Client: The target is the YjbR protein from Hyphomicrobiales, or possibly one domain of it, and the binder is a nanobody.

Target sequence: MATSPDDLRRIFLALPGVAESTHHGTMSFMVAKRFLGRIRDEDTVFALRCELDERDFLIEIEPEAFFTTDHYRGYPYVLIRLAAIDAERMAPLVERAWRMAAPKRLIASYDQARAAEG

Starting nanobody: QVQLVESGGGLVQPGGSLRLSCAASGFNFNLYAMNWVRQPPGKGLEWVSGIEPFEDFTTYADSVEGRFTIIRDNDKKMVYLQMTSLKTEDTAVYYCAKDDPGATADDEEDLEKISEGQGTQVTVSS

Backbone model:
Amino acid sequence: MATSPDDLRRIFLALPGVAESTHHGTMSFMVAKRFLGRIRDEDTVFALRCELDERDFLIEIEPEAFFTTDHYRGYPYVLIRLAAIDAERMAPLVERAWRMAAPKRLIASYDQARAAEG
Amino acid sequence: QVQLVESGGGLVQPGGSLRLSCAASGFNFNLYAMNWVRQPPGKGLEWVSGIEPFEDFTTYADSVEGRFTIIRDNDKKMVYLQMTSLKTEDTAVYYCAKDDPGATADDEEDLEKISEGQGTQVTVSS
């Protein structure tokens, strides 16, 4: 199954402090004024904040879902073909992006809440 | 070592304009968001504006949106703050800051950790 724009809203907005915004006329998401990612290419690609080593690994193991371009290569983002990944697989990638950008106190509160459930 | 050198401050009348500059060195500039932070007289640090390393995604504090523009030049490793329609409440020392992951505009303590330069004084007075 593919990941839809509605899936993206559900996944992103479930994380503390995440807000939807518009960037270059397209749906985007941010936390605490930090950019997390945006939809591209007529809703077929999502550009998601990602550490370079993790990005390169994702592209190596699953090049049909993950890619980069010369334009993006030096920057901390991975491009994701939304038709090649379902919402369940998208969710942990979004959480990792959120951890890169979210305030430390917000991450700590989130982690404490999850540890109390375990 | 990280070095951030601010310049371009000065004395200006209300309604005036200034352009601040920040020269960055000692880190991979392309990987980090950059920010302007200010300290008004007798007050704590206040986040002003941020710019992501890519896509020119910019953010502004409500008090400056529409009047200030943040710009970055990745080739020159420079950040700028173009200020227009200046008000007396814009009087402050302005700092350029490298964004630490998870350190943003929500916490003065985090702002202090990332505001390492000498700053540049902006004084708006009639």

What does the site look like?

Consultant: One part of the target's surface is positively charged, with Lys33, Arg34, Arg38, Arg49, Lys104 and Arg105. Another offers aromatic and nonpolar side chains, including Met30, Phe35, Leu52, Tyr72, Tyr75 and Tyr77. Numbering runs sequentially along each chain, without an antibody scheme. Every structure and binding outcome here comes from computation, not from experiment.

Client: How does the candidate with Phe57His, in the binder's CDR2, compare with the start?

Consultant: It is predicted to bind worse. Phe57 rests against the target's His23, Met30 and Phe35, whereas the histidine variant has no reliably modelled arrangement, so its contacts are unknown. A more polar ring plausibly suits this largely nonpolar patch less well. The starting design remains the incumbent, meaning the best so far.

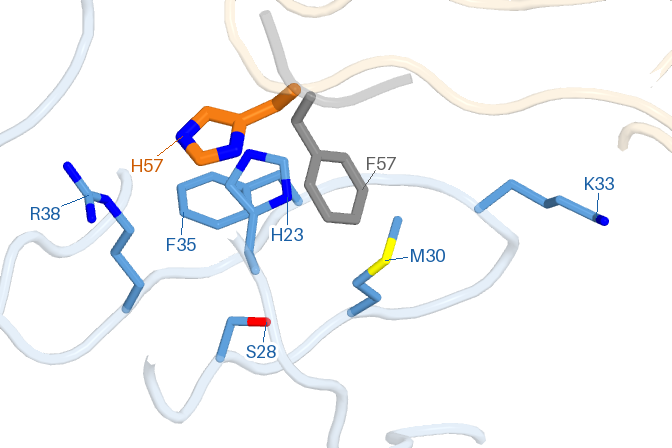
Phe57His is shown with the old side chain in gray, the new one in orange, and target residues including His23, Met30 and Phe35 in blue. Each close-up shows one of several predicted models, with close polar atoms joined by dashes; only those that persist from model to model count as bonds in the text.

Client: What about Asp99Thr, near the beginning of CDR3?

Consultant: Predicted binding is greatly reduced. Asp99 lies against the target's Arg34 and forms a salt bridge with it. The threonine variant cannot be placed on the target with any certainty, but a neutral side chain cannot supply that charge pairing, which is the likely cost. Asp99 stays.

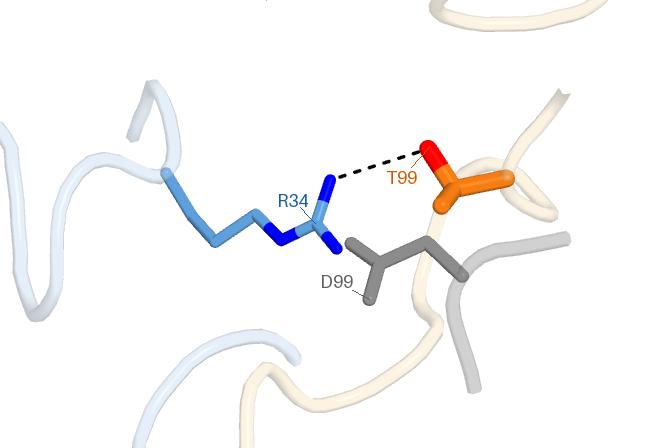
Asp99Thr is shown beside the target's Arg34.

Client: And Phe54Met, in CDR2?

Consultant: This candidate is predicted to bind better and becomes the incumbent. Both side chains touch the target's His71, Tyr72, Tyr75 and Tyr77, so the contacts alone do not explain the gain. Perhaps flexible methionine settles among those rings more easily than a bulky, rigid phenyl group.

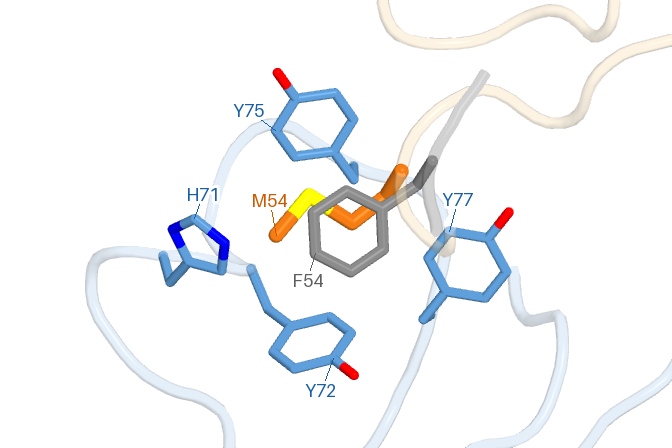
Phe54Met appears among the target's His71, Tyr72, Tyr75 and Tyr77.

Client: With Met54 in place, what does Leu31Tyr do in CDR1?

Consultant: It reduces predicted binding, so Leu31 is kept. Tyrosine meets the same target residues as leucine, Leu52 and Pro76. Its larger ring and polar hydroxyl find no additional partner and may be a poorer match for this small nonpolar surface.

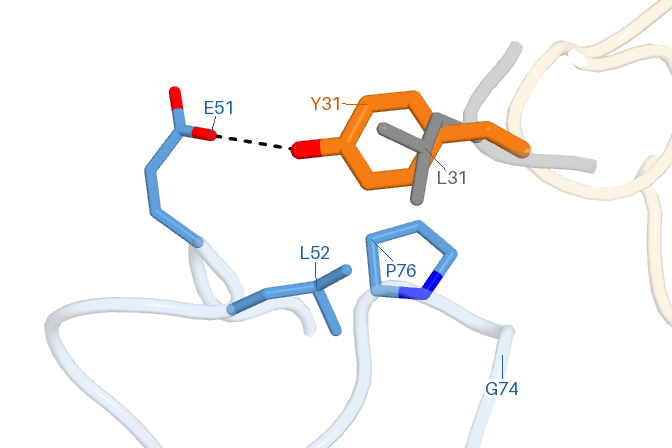
Leu31Tyr is drawn with the target's Glu51, Leu52, Gly74 and Pro76.

Client: How does Thr59Asp fare, at the far edge of CDR2?

Consultant: It is predicted to bind worse than the incumbent. Thr59 leans on the target's Lys33, and aspartate turns that contact into a salt bridge. However, the binder's Glu55 loses its salt bridge to target Arg38, along with its hydrogen bond and packing with Tyr72. Arg38 instead engages the binder's Asp56 and Phe57. That rearrangement seems to cost more than the new charge pairs return, and Thr59 stays.

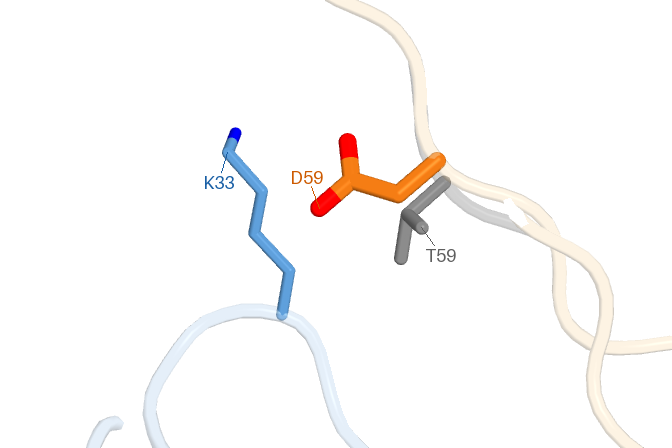
Thr59Asp is shown next to the target's Lys33.

Client: What happens with Thr104Asp, in CDR3?

Consultant: Predicted binding is improved. Threonine sits against the target's Pro103 and hydrogen bonds to Arg105. Aspartate keeps the proline contact and makes a salt bridge with the arginine. The added charge attraction probably accounts for the gain, and here the other contacts are undisturbed. The new incumbent carries Met54 and Asp104.

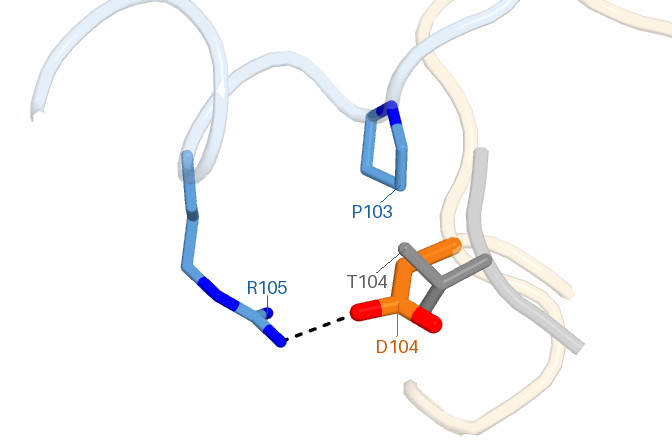
Thr104Asp appears with the target's Pro103 and Arg105.

Client: What of Met54Leu/Ala105Leu/Ile114Ala, which combines one CDR2 substitution with two in CDR3?

Consultant: That candidate is predicted to bind far better, and all three substitutions pass into the incumbent. Leu54 keeps methionine's four aromatic neighbours. Ala105 has no lasting contact with the target, but Leu105 reaches its Lys33 and Arg34, whose long carbon stems can accommodate a nonpolar partner. Position 114 makes no consistent contact in either form. Elsewhere, the binder's Glu55 gains contact with target Tyr77, while its Asp100 loses a backbone hydrogen bond to Arg34. The Leu105 packing is an appealing explanation, but no single substitution can be credited when all three arrive together.

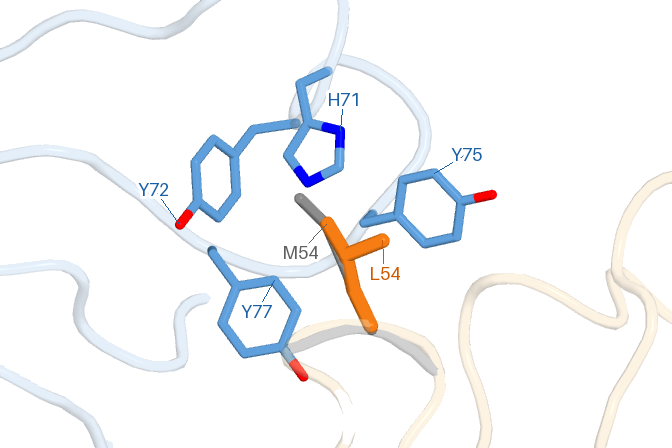
Met54Leu is drawn among the target's His71, Tyr72, Tyr75 and Tyr77.

Client: What if Leu54Gly removes that CDR2 side chain altogether?

Consultant: Predicted binding is essentially unchanged. Leucine's packing against the target's aromatic cluster disappears, and glycine makes a backbone hydrogen bond to His71 instead. The binder's Glu55 also loses its backbone hydrogen bond to target His23. The new bond or extra flexibility may compensate, and the result suggests that phenylalanine's drawback here is awkward bulk. The incumbent keeps Leu54.

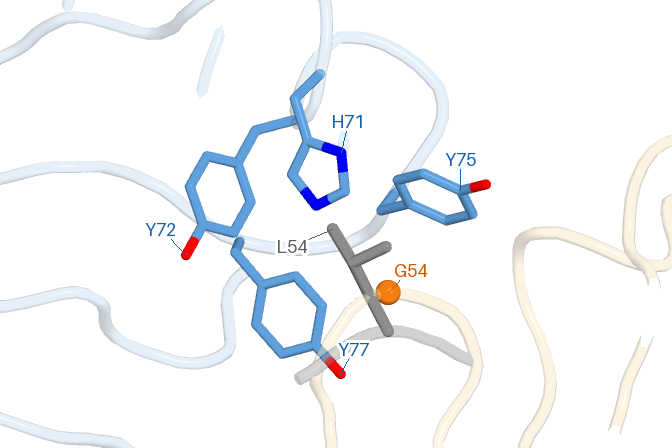
Leu54Gly is shown with the target's His71, Tyr72, Tyr75 and Tyr77.

Client: And Phe57Val, in the same loop?

Consultant: It is predicted to bind about as well as the incumbent, which retains Phe57. Valine still reaches the target's His23, Met30 and Phe35, although the binder's Glu55 loses touch with Tyr77. Taken with the histidine result, this suggests that nonpolar character matters more at position 57 than an aromatic ring.

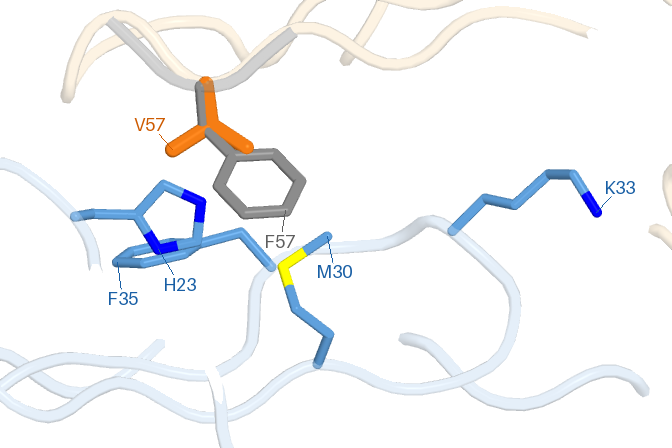
Phe57Val appears beside the target's His23, Met30, Lys33 and Phe35.

Client: Returning to CDR3, how does Asp104Phe do?

Consultant: Predicted binding falls sharply. Phenylalanine lies against the target's Pro103 and Arg105 but gives up aspartate's salt bridge. The binder's Asp110 pairs with Arg105 instead, and its Asp100 and Pro101 gain backbone hydrogen bonds to Arg34. Meanwhile, binder Leu54 loses target Tyr77, and Glu55 loses its backbone bond to His23. Since aspartate outperforms both threonine and phenylalanine, a compact negative side chain appears to suit this position. Asp104 stays.

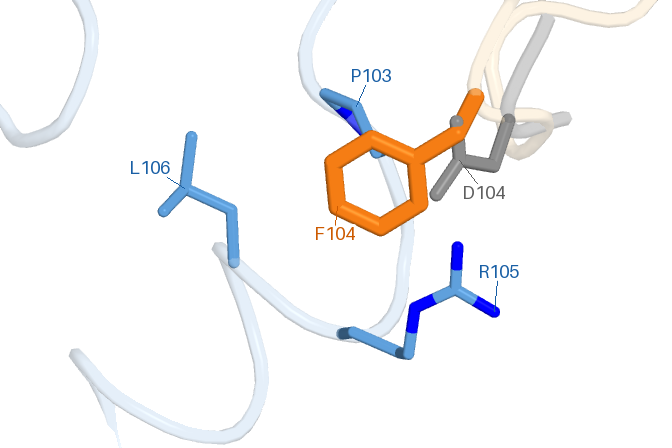
Asp104Phe is drawn with the target's Pro103, Arg105 and Leu106.

Client: What comes of Asp56Tyr/Pro101Phe/Gly102Arg, spanning CDR2 and CDR3?

Consultant: The combination is predicted to bind far worse and is not carried forward. Asp56 only grazes the target's His23 and His24, and tyrosine just brushes His23. Pro101 has marginal contact with target Met100 and Lys104, whereas phenylalanine meets Arg34, Arg49 and Ala101 and adds a backbone hydrogen bond to Arg34. Arg102 keeps glycine's backbone pairing with target Lys104 and also presses against it. These added contacts do not explain the loss. Replacing proline and glycine may strain the loop, and the shift toward positive charge may be unwelcome at a basic site, but the effects cannot be separated.

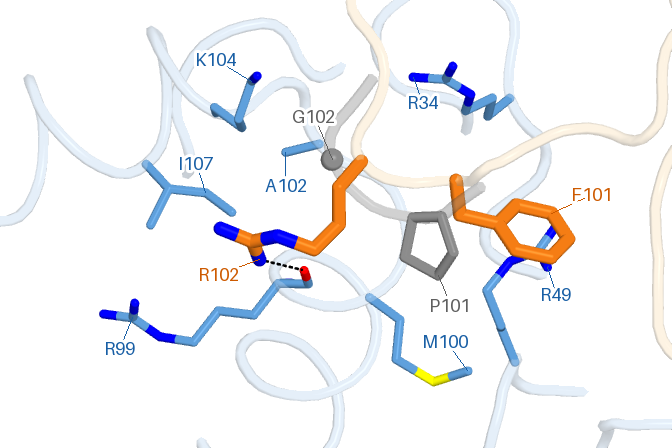
Pro101Phe/Gly102Arg is shown with target residues including Arg34, Arg49, Met100 and Lys104.

Client: How about Leu31Met, in CDR1?

Consultant: Predicted binding is reduced, leaving the incumbent as it is. Methionine preserves the contacts with the target's Leu52 and Pro76, while the binder's Glu55 slips away from Tyr77. With tyrosine also falling short, leucine's compact, branched shape may be what fits here.

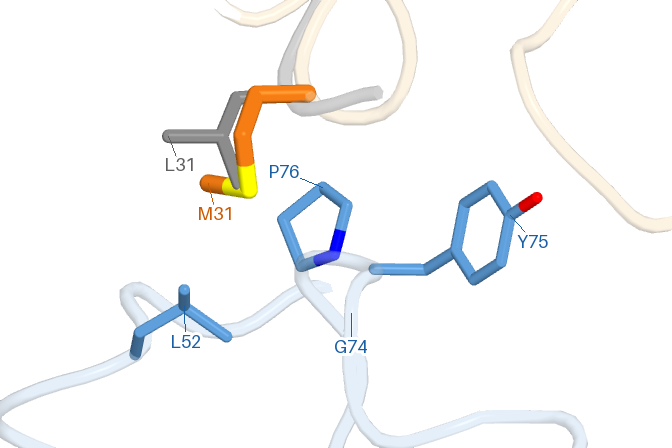
Leu31Met appears with the target's Leu52, Gly74, Tyr75 and Pro76.

Client: What does Asp106Trp do in CDR3?

Consultant: This candidate is predicted to bind worse. Asp106 forms a salt bridge with the target's Lys33, while tryptophan only rests against that lysine. The contact between binder Glu55 and target Tyr77 is lost as well. A broad ring apparently does not make up for the missing charge pair, so Asp106 is retained.

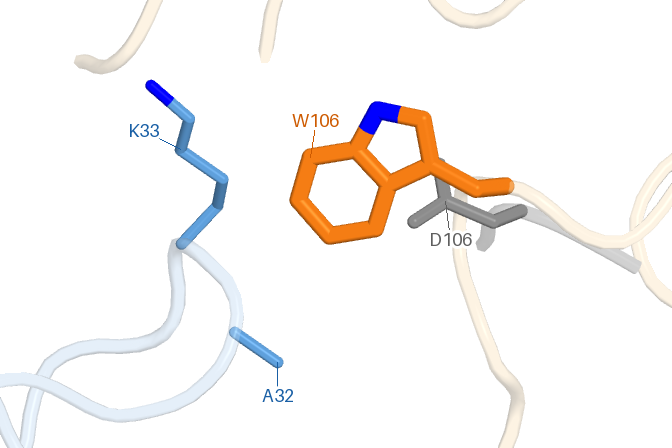
Asp106Trp is drawn beside the target's Ala32 and Lys33.

Client: And Leu31Phe/Pro101Asp/Leu105Gln, across CDR1 and CDR3?

Consultant: There is a large reduction in predicted binding, and the incumbent stands. Phe31 holds on to the target's Leu52 but loses Pro76. Asp101, like proline, only skims target Met100 and Lys104. Gln105 trades leucine's packing on target Lys33 and Arg34 for faint contact with those residues and Ala32. The binder's Glu55 also loses its backbone bond to His23 and its packing with Tyr72 and Tyr77, while its Asp56 gains a backbone bond to His24. Poorer packing in several places is a reasonable reading, though no one substitution can be blamed.

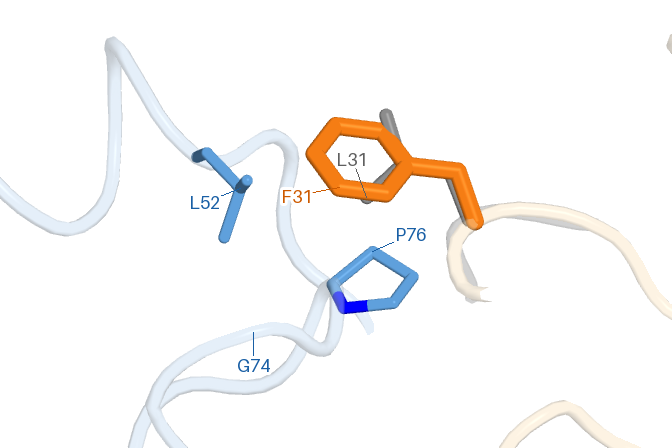
Leu31Phe is shown near the target's Leu52, Gly74 and Pro76.

Client: How does Pro53Ile fare, in CDR2?

Consultant: It is predicted to bind much worse, so Pro53 stays. Both residues contact the target's Tyr75 and Pro76, and the only contact lost is between binder Glu55 and target Tyr77. That loss also accompanies the neutral Phe57Val, so it hardly explains this result. Proline restricts the backbone and may hold CDR2 in a shape that isoleucine cannot maintain.

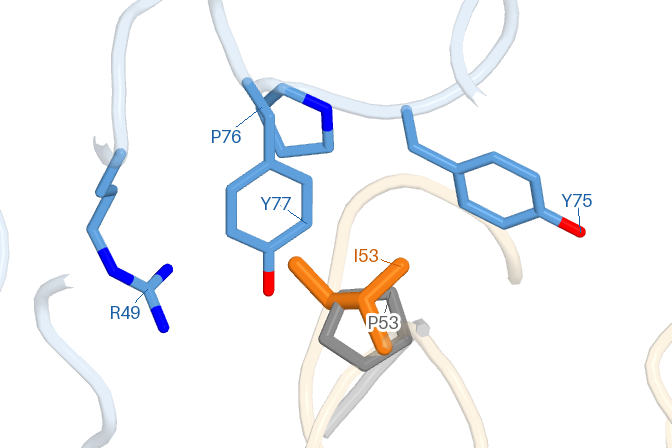
Pro53Ile appears with the target's Arg49, Tyr75, Pro76 and Tyr77.

Client: Which design ranks highest overall?

Consultant: The incumbent carrying Phe54Leu/Thr104Asp/Ala105Leu/Ile114Ala, which is predicted to bind far better than the start and has a confidently modelled interface.

Its sequence is: QVQLVESGGGLVQPGGSLRLSCAASGFNFNLYAMNWVRQPPGKGLEWVSGIEPLEDFTTYADSVEGRFTIIRDNDKKMVYLQMTSLKTEDTAVYYCAKDDPGADLDDEEDLEKASEGQGTQVTVSS

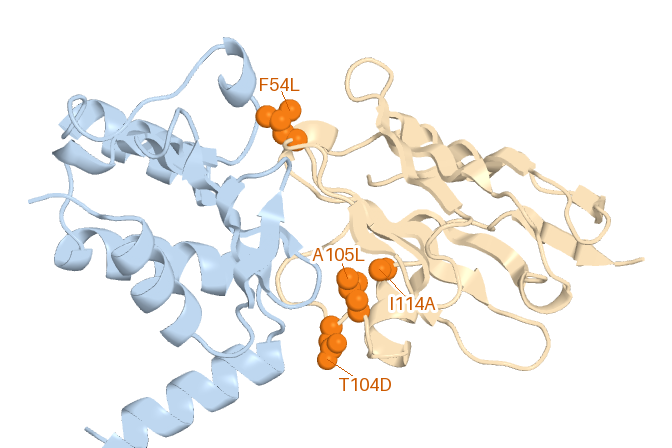
The whole final complex shows the target in pale blue and the binder in pale orange, with the side chains that differ from the start as orange spheres.

Client: So what does this target want from a binder?

Consultant: The predictions favor an acidic CDR3 facing the target's basic residues, with Asp99 paired to Arg34, Asp104 to Arg105 and Asp106 to Lys33. Leucine at binder position 105 adds packing alongside them, although its support comes only from combined substitutions. In CDR2, Glu52 and Glu55 form modelled salt bridges with target Arg49 and Arg38, respectively, but neither is varied directly.

Against the nonpolar surface, the predictions favor leucine at binder position 31, proline at 53 and a hydrophobic residue such as phenylalanine or valine at 57. Position 54 is more forgiving, with methionine ahead of phenylalanine and glycine about level with leucine.

They argue against replacing the paired aspartates with neutral residues, putting a longer or bulkier side chain at 31, or giving up Pro53. Changing Pro101 and Gly102 together also deserves caution, though their roles are not isolated. Even an added salt bridge, as at position 59, can come with reduced predicted binding when the neighbouring contacts rearrange.